The target was a putative CopG-family transcriptional regulator from Thermogladius.

Target sequence: MKRRRFGISLPEELACELDRISREHGLDRSSVIATAVEKYVEGMSHYKNRHECLGVCIAVTEGEPNLRLEEFREVVVGYYHNHAKGLCLNIFVLRGDSNKVLELYYKLKKSSKKTVLVPLH

Starting nanobody, numbered sequentially along the chain: QVQLVESGGGSVQAGGSLRLSCAASGSTGMIFMKAWFRQAPGKGREGVAVIVNGPKYADAVKGRFTISQDNAKNTLYLQMNSLKPEDTAMYYCAAAKTGFVDGDLFAPELYDYWGQGTQVTVSS

Predicted structure:
Amino acid sequence: MKRRRFGISLPEELACELDRISREHGLDRSSVIATAVEKYVEGMSHYKNRHECLGVCIAVTEGEPNLRLEEFREVVVGYYHNHAKGLCLNIFVLRGDSNKVLELYYKLKKSSKKTVLVPLH
Amino acid sequence: QVQLVESGGGSVQAGGSLRLSCAASGSTGMIFMKAWFRQAPGKGREGVAVIVNGPKYADAVKGRFTISQDNAKNTLYLQMNSLKPEDTAMYYCAAAKTGFVDGDLFAPELYDYWGQGTQVTVSS
């Protein structure tokens, strides 16, 4: 496999964590970074082409999510929520246009403490 | 935290038309599904029409009733045409913040928010 070299600049705390993880697992830093970039690229590649998407989005919010479900009716096929300890867990079952699914994900990500999008195909 | 208020009920001759409205207020942005139910005296509450990602209708009203909504006004509508004496009932607006499009959407247990109802009387 052809390898390409370049440098990167990281915040000091992140660089220290990278060093710690590399030492603990017996890995060089380049290998850890390559794994992280591969995961990121794979996530982006799923949505590279417009398609019909099936997935689940999970969002943790401090109250009701700051969005109107009517804007996303074409892709939200199920919604569940539960509220505990001042936080709301939201689960969206999604089916439809991948561009609209991504739009929902990024809107939730802006206003959520944590957001996970899990593509099912 | 969601309030629903129906209007537009009344008395009409068989074959006539009525349009019901349901104004929603409060935290309405995360309402997942909205419905019209009805209850005749001495009977259980039955589903009439539901809107989720599209409209669904009870068999008894298909082709005669149309559910619609105006999201800018937070208002749900039921256009009732070709009314029959059997349509006489108290009509209720209902809403839920959770659900699934392939479930039994006419189950009253799924709906957390209810209006006070509006009476529709169809005379023969």
């Amino acid at each position: 496999m052809k390898r390409r070299r370049f440098g990167i600049s990281l915040p000091e705390e992140l660089a220290c964590e990278l060093d710690r993880i590399s030492r603990e697992h017996g890995l060089d830093r380049s290998s850890v970074i390559a794994t992280a970039v591969e995961k990121y690229v794979e996530g982006m590649s799923h949505y590279k082409n417009r398609h019909e998407c099936l997935g689940v989005c999970i969002a943790v919010t401090e109250g009701e999510p700051n969005l109107r479900l009517e804007e996303f009716r074409e892709v939200v096929v199920g919604y569940y929520h539960n509220h505990a300890k001042g936080l709301c867990l939201n689960i969206f079952v999604l089916r439809g246009d991948s561009n609209k699914v991504l739009e929902l994900y990024y809107k939730l990500k802006k206003s959520s403490k944590k957001t996970v999008l899990v593509p099912l195909h | 935290q969601v309030q629903l208020v129906e209007s537009g009920g009344g008395s009409v001759q068989a074959g006539g038309s009525l349009r019901l409205s349901c104004a929603a207020s409060g935290s309405t942005g995360m309402i997942f599904m909205k419905a019209w139910f009805r209850q005749a005296p001495g009977k259980g509450r039955e589903g009439v029409a539901v809107i989720v990602n599209g409209p669904k209708y009870a068999d008894a009203v298909k082709g005669r009733f149309t559910i619609s909504q105006d999201n800018a006004k937070n208002t749900l509508y039921l256009q009732m045409n070709s009314l029959k004496p059997e349509d006489t009932a108290m009509y209720y607006c209902a809403a839920a913040k959770t659900g699934f499009v392939d479930g039994d959407l006419f189950a009253p247990e799924l709906y957390d928010y209810w209006g006070q109802g509006t009476q529709v009387t169809v005379s023969s």

Every gain, loss or lack of change described here was computed rather than measured, as were the structures.

The first trial made four replacements in the starting nanobody: G29R in CDR1, V52I in CDR2, and K97V and T98P in CDR3. In this variant, the binder's predicted hold on the target was weaker. Binder G29 and V52 had made backbone hydrogen bonds to target L69 and R73, respectively, while K97 had formed a salt bridge with target E64 and T98 had rested against target Y79, Y80 and H81. The variant could not be placed reliably, so the lost charge and the proline's constraint on the backbone were only suspects. The starting design remained the template, the best design so far and the basis for the next trial.

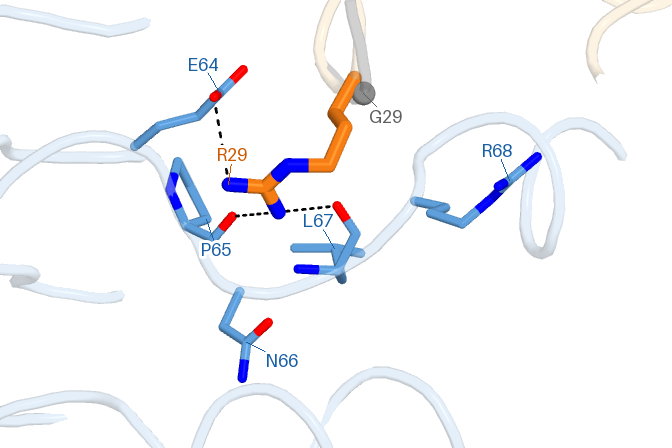
The G29R replacement near target E64, P65, N66, L67 and R68, with the old side chain in gray, the new one in orange and the target residues in blue. Only one of the repeated predictions is pictured each time, with dashes for its possible hydrogen bonds; the text follows the consensus of the predictions, so the two can differ.

The second trial combined T28S and M30L in CDR1 with K97L and F100L in CDR3. According to the prediction, these made the binder worse at holding the target. Binder T28 had only grazed target R68, and F100 had leaned on target V77, but M30 had been nestled among target E64, P65, L67, L69, Y79 and F92. A shorter, branched leucine might have filled that site less well, and K97L removed the charge that paired with target E64. No dependable structure emerged to tell these possibilities apart.

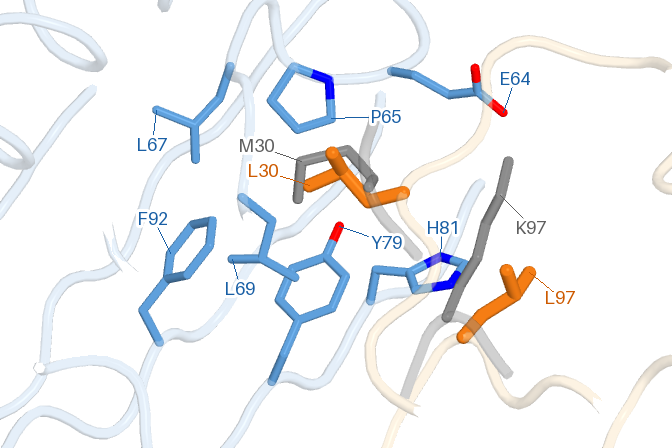
M30L and K97L with target E64, P65, L67, L69, Y79, H81 and F92.

Next came F32H in CDR1, together with T98I, F100V and D102E in CDR3. With these, the binder was expected to bind far less tightly. Binder F32 had covered a largely nonpolar patch formed by target L69, V76, V77, G78 and Y79, which a more polar histidine might have suited poorly. The other replacements altered side chains that met the target strand from V77 to H81 and the charge of target R95. The new binding mode was uncertain, and the loss could not be assigned to any one of them.

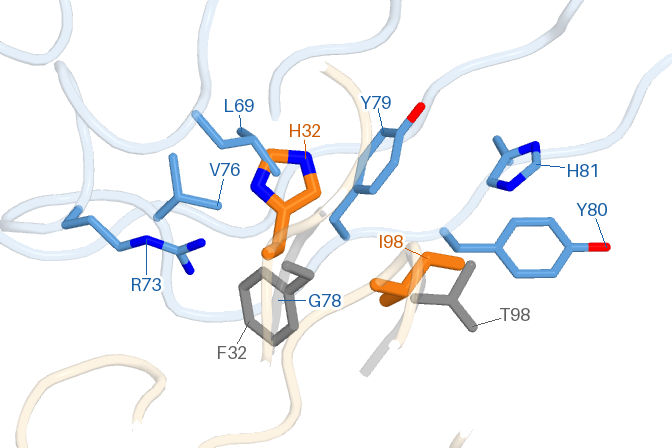
F32H and T98I, laid onto the template's pose, with target L69, R73, V76, G78, Y79, Y80 and H81.

Binding was then evaluated for F32M alone, which neither helped nor hurt appreciably in the prediction. The methionine kept the backbone hydrogen bond to target R73 and still lay against target L69, V76, G78 and Y79, though no longer V77. Nearby, binder F100 moved from target V77 to G78 and V93, and binder T98 traded its packing against target Y79 and H81 for a hydrogen bond to the H81 backbone. The patch apparently accepted a flexible nonpolar side chain about as readily as an aromatic ring. The template stayed as it was.

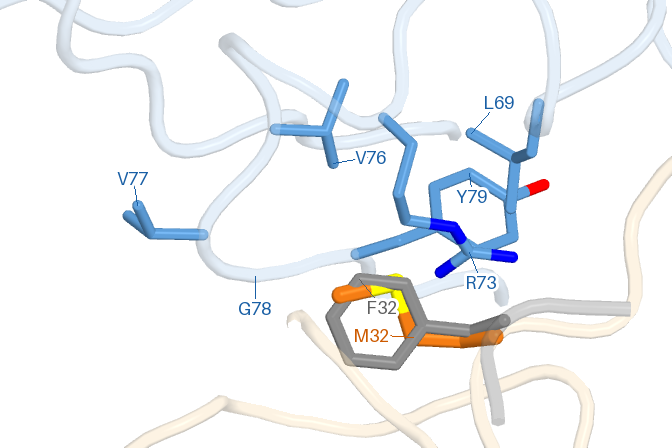
F32M among target L69, R73, V76, V77, G78 and Y79.

The fifth trial introduced V101P in CDR3. In this variant, the modelled hold on the target was weaker. Binder V101 had both touched target V77 and shared a main-chain hydrogen bond with it. Proline lacks an amide hydrogen and restricts the backbone, so it probably interfered with this pairing along the target strand, although the variant's structure was too uncertain to confirm that.

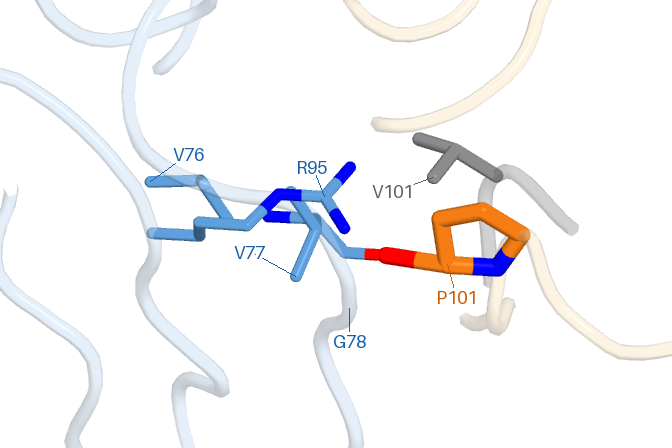
V101P beside target V76, V77, G78 and R95.

The sixth trial brought together G29T, F32M and M33L in CDR1 and D102E in CDR3. According to the prediction, the set made the binder better at holding the target. Binder T29 retained the main-chain bond to target L69 and added a contact with target R68 that glycine had not made. Binder M32 covered the same patch as the phenylalanine, E102 preserved the salt bridge to target R95, and position 33 had no steady target contact before or after. Elsewhere, binder F100 gained a contact with target G78, while binder K34 came near the like-charged target R73. The added packing at position 29 was a plausible contributor, but it was not tested alone. All four replacements passed into the new template.

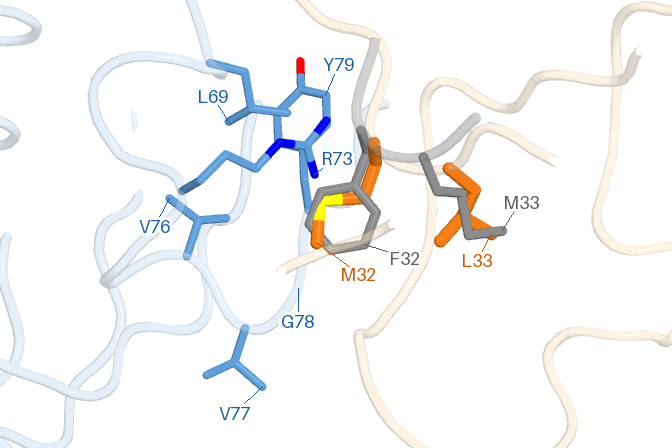
F32M and M33L with target L69, R73, V76, V77, G78 and Y79.

On that template, M30Y in CDR1 was paired with G99N in CDR3. With this pair, the binder was expected to bind much less tightly. Tyrosine may have been too bulky and rigid for the site that binder M30 had occupied between the target's E64 to L69 stretch and its Y79 and F92. Asparagine, meanwhile, added a side chain where binder G99 had bonded backbone to backbone with target Y79. Either could have done the damage, and the prediction settled on no convincing complex.

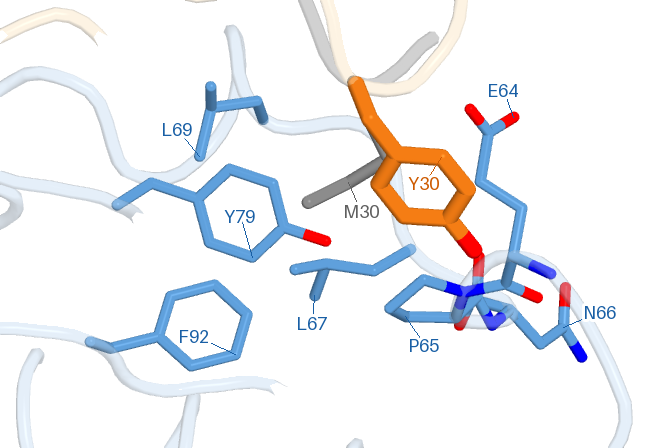
M30Y, superposed on the template's pose, with target E64, P65, L67, L69, Y79 and F92.

Binding was next evaluated for M32D in CDR1 with K97T, T98L and G99I in CDR3, which together hurt predicted binding badly. The variant had no trustworthy pose, but the old contacts suggested several liabilities. Aspartate put a charge where binder M32 had met target L69, V76 and Y79, and K97T gave up the salt bridge to target E64. The other two added bulk where binder T98 had touched target Y80 and G99 had paired with target Y79.

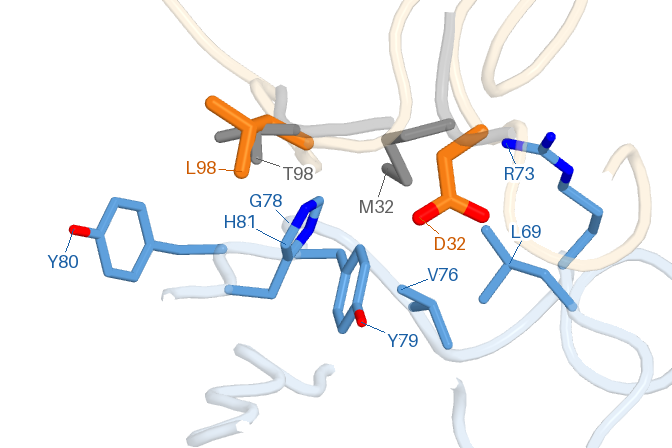
M32D and T98L, laid onto the template's pose, with target L69, R73, V76, G78, Y79, Y80 and H81.

The ninth trial made V52L in CDR2 and G99A in CDR3. In this variant, the computed hold on the target was far weaker. Binder L52 brushed target R73 just as the valine had in this template, and A99 kept the main-chain bond to target Y79. The only other difference was that binder K34 no longer sat near target R73, which should if anything have relieved repulsion. The contacts did not explain so large a loss.

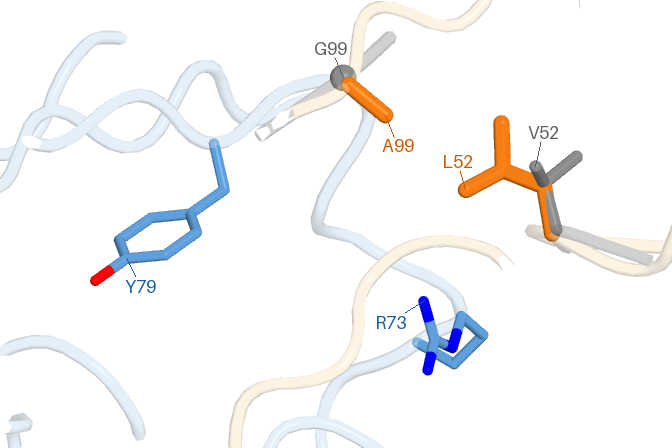
G99A and V52L with target R73 and Y79.

The tenth trial tested G99S by itself. According to the prediction, it made the binder much worse at holding the target. The complex could no longer be modelled with confidence, leaving the fate of the bond to target Y79 unknown. Here the loss belonged to position 99 alone, and the variants carrying asparagine, isoleucine or alanine there had also fared very poorly. The likeliest reading was that CDR3 needed glycine's small size or conformational freedom to lie comfortably along the target strand.

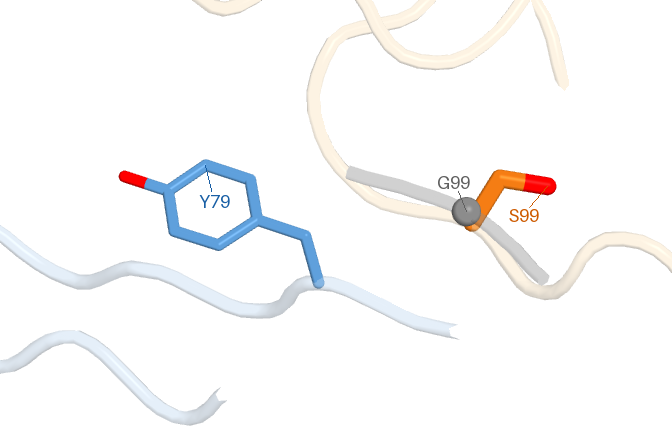
G99S next to target Y79.

Then came P55K in CDR2 and L110E in CDR3. With these, the binder was expected to bind more tightly. Neither position made a steady contact with the target before or after, so the interface offered no direct explanation. Releasing a proline or making the surface more polar could have influenced the loops indirectly, but that was conjecture. Both replacements were carried into the template.

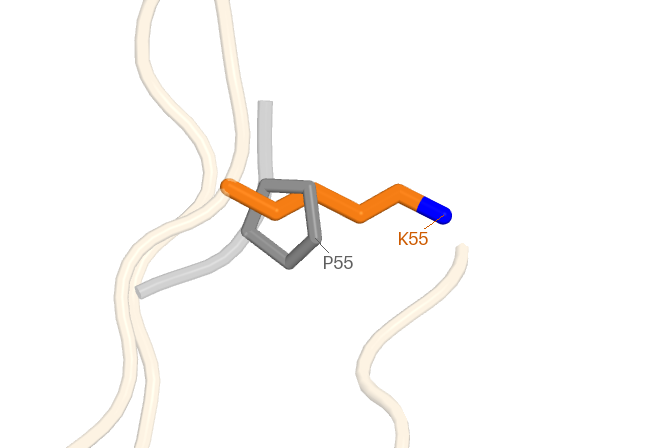
P55K, with no target residue near enough to be drawn.

Binding was evaluated for T98L alone in the twelfth trial, and this CDR3 replacement greatly hurt predicted binding. In the template, binder T98 had lain against target Y79, Y80 and H81, whereas the leucine variant found no reliable placement. Threonine is compact, carries a hydroxyl and favors an extended backbone, and that combination may have mattered more here than added hydrophobic surface. The earlier losses in sets containing T98P, T98I or T98L were consistent with this.

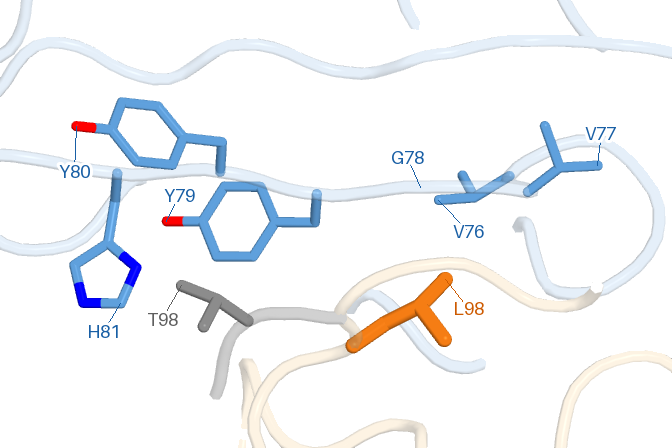
T98L alongside target V76, V77, G78, Y79, Y80 and H81.

The thirteenth trial introduced G103R in CDR3. In this variant, the predicted hold on the target was stronger. The arginine, like the glycine, had no persistent contact with the target. The gains appeared in CDR2, where binder I51 now met target R73 and binder N53 met target V77. This suggested an indirect effect, perhaps a change in CDR3 that let the neighboring loop settle closer. R103 became part of the template.

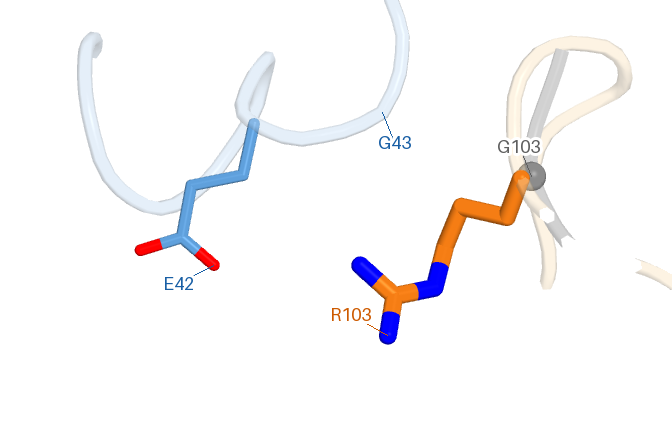
G103R, with the previous binder laid onto the new pose and target E42 and G43 drawn.

The fourteenth trial combined I31M in CDR1, V52E in CDR2, and F100I and R103V in CDR3. According to the prediction, they made the binder far worse at holding the target. Binder I31 and V52 had both hydrogen-bonded to target R73 through their backbones, and F100 had rested on target G78 and V93. The set changed the side chains around target R73, removed the binder's aromatic ring at 100 and discarded the newly adopted arginine. Without a credible model of the complex, these effects could not be separated.

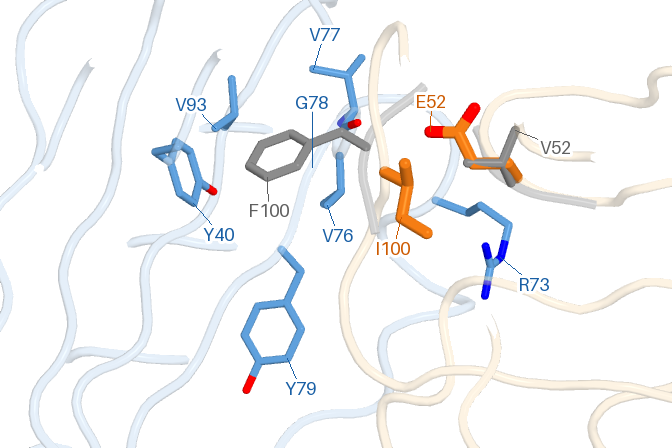
F100I and V52E, superposed on the template's pose, with target Y40, R73, V76, V77, G78, Y79 and V93.

Next were T29S and M32F in CDR1, N53Q in CDR2 and E102D in CDR3. With these, the binder was expected to bind less tightly. Binder S29 kept the threonine's contacts, but F32 lacked the methionine's contact with target Y79 and its backbone bond to target R73. Binder N53 had hydrogen-bonded to the backbones of target R73 and E74, and the longer glutamine kept only the E74 bond, while still touching target V77. Binder I51 also came away from target R73, and D102 lost the glutamate's by now marginal contact with target R95. A looser fit around target R73 seemed the likely cause, though no single replacement could be blamed.

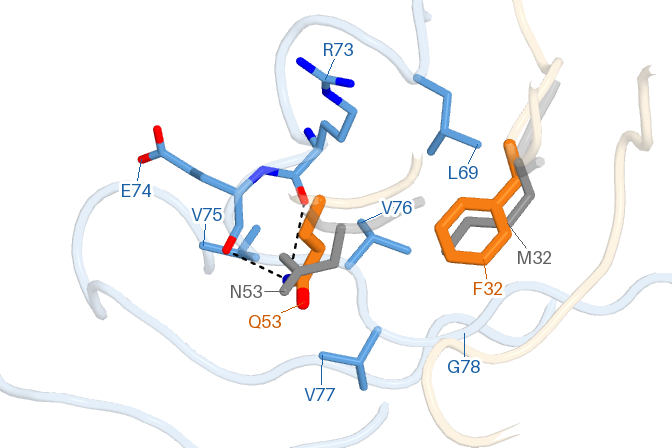
M32F and N53Q with target L69, R73, E74, V75, V76, V77 and G78.

Binding was then evaluated for S27P in CDR1 with N53G in CDR2, which hurt it in the prediction. Binder position 27 only skimmed target E64, whether as serine or proline. Glycine at 53, however, gave up the hydrogen bonds to target R73 and E74 and the packing against V77, leaving just a glancing contact with R73. Binder I51 and V52 lost their contacts with that arginine too. This pointed to the asparagine as an anchor for CDR2, although an effect of the proline could not be excluded.

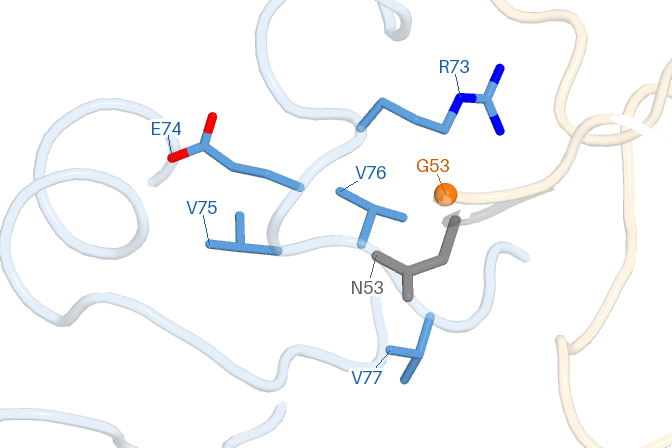
N53G beside target R73, E74, V75, V76 and V77.

The seventeenth trial paired I31Y in CDR1 with N53V in CDR2. In this variant, the modelled hold on the target was much weaker. A valine side chain could not have supplied the hydrogen bonds from binder N53 to the backbone of target R73 and E74, and a large tyrosine might have disturbed the backbone bond from binder position 31 to target R73. Both ideas rested on the template's contacts, since the variant's own pose was unresolved. The template was kept.

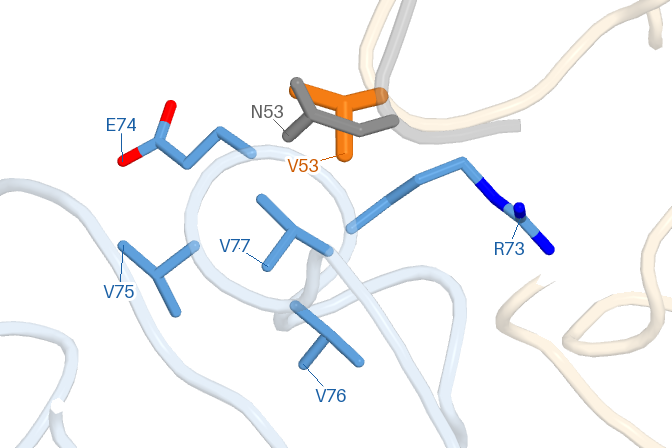
N53V, laid onto the template's pose, with target R73, E74, V75, V76 and V77.

The best design overall was the one from the thirteenth trial, carrying G29T, F32M, M33L, P55K, D102E, G103R and L110E. It was predicted to bind far better than the starting nanobody, and its interface was modelled with confidence.

Final sequence: QVQLVESGGGSVQAGGSLRLSCAASGSTTMIMLKAWFRQAPGKGREGVAVIVNGKKYADAVKGRFTISQDNAKNTLYLQMNSLKPEDTAMYYCAAAKTGFVERDLFAPEEYDYWGQGTQVTVSS

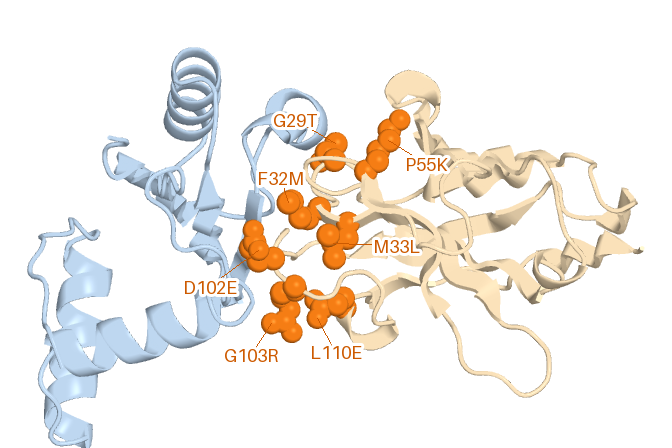
The whole final complex, with the target in pale blue, the binder in pale orange and the side chains that differ from the start as orange spheres.

Taken together, the predictions favored a binder whose CDR3 ran along the target strand from V77 to H81, with binder G99 and V101 pairing through the main chain with target Y79 and V77. The clearest preferences, each backed by a single replacement, were for a compact threonine at 98, glycine at 99 and valine over proline at 101. Binder K97 supplied a positive charge for target E64, and F100 an aromatic ring for target G78 and V93, though these were changed only in combination with others.

In CDR1, the favored design had a threonine at 29 against target R68 and flexible nonpolar side chains at 30 and 32 against the surface around target L69 and Y79. Methionine served at both, and phenylalanine did about as well at 32 when compared alone. In CDR2, the predictions favored asparagine at 53, whose amide reached the backbone of target R73 and E74, while the backbones of binder 31 and 52 held R73. Away from direct contact, they favored binder R103 and the K55 and E110 pair. They argued against any side chain at binder position 99, leucine at 98 and proline at 101 and, less directly, against polar or charged residues at 32 or giving up M30, N53 or K97.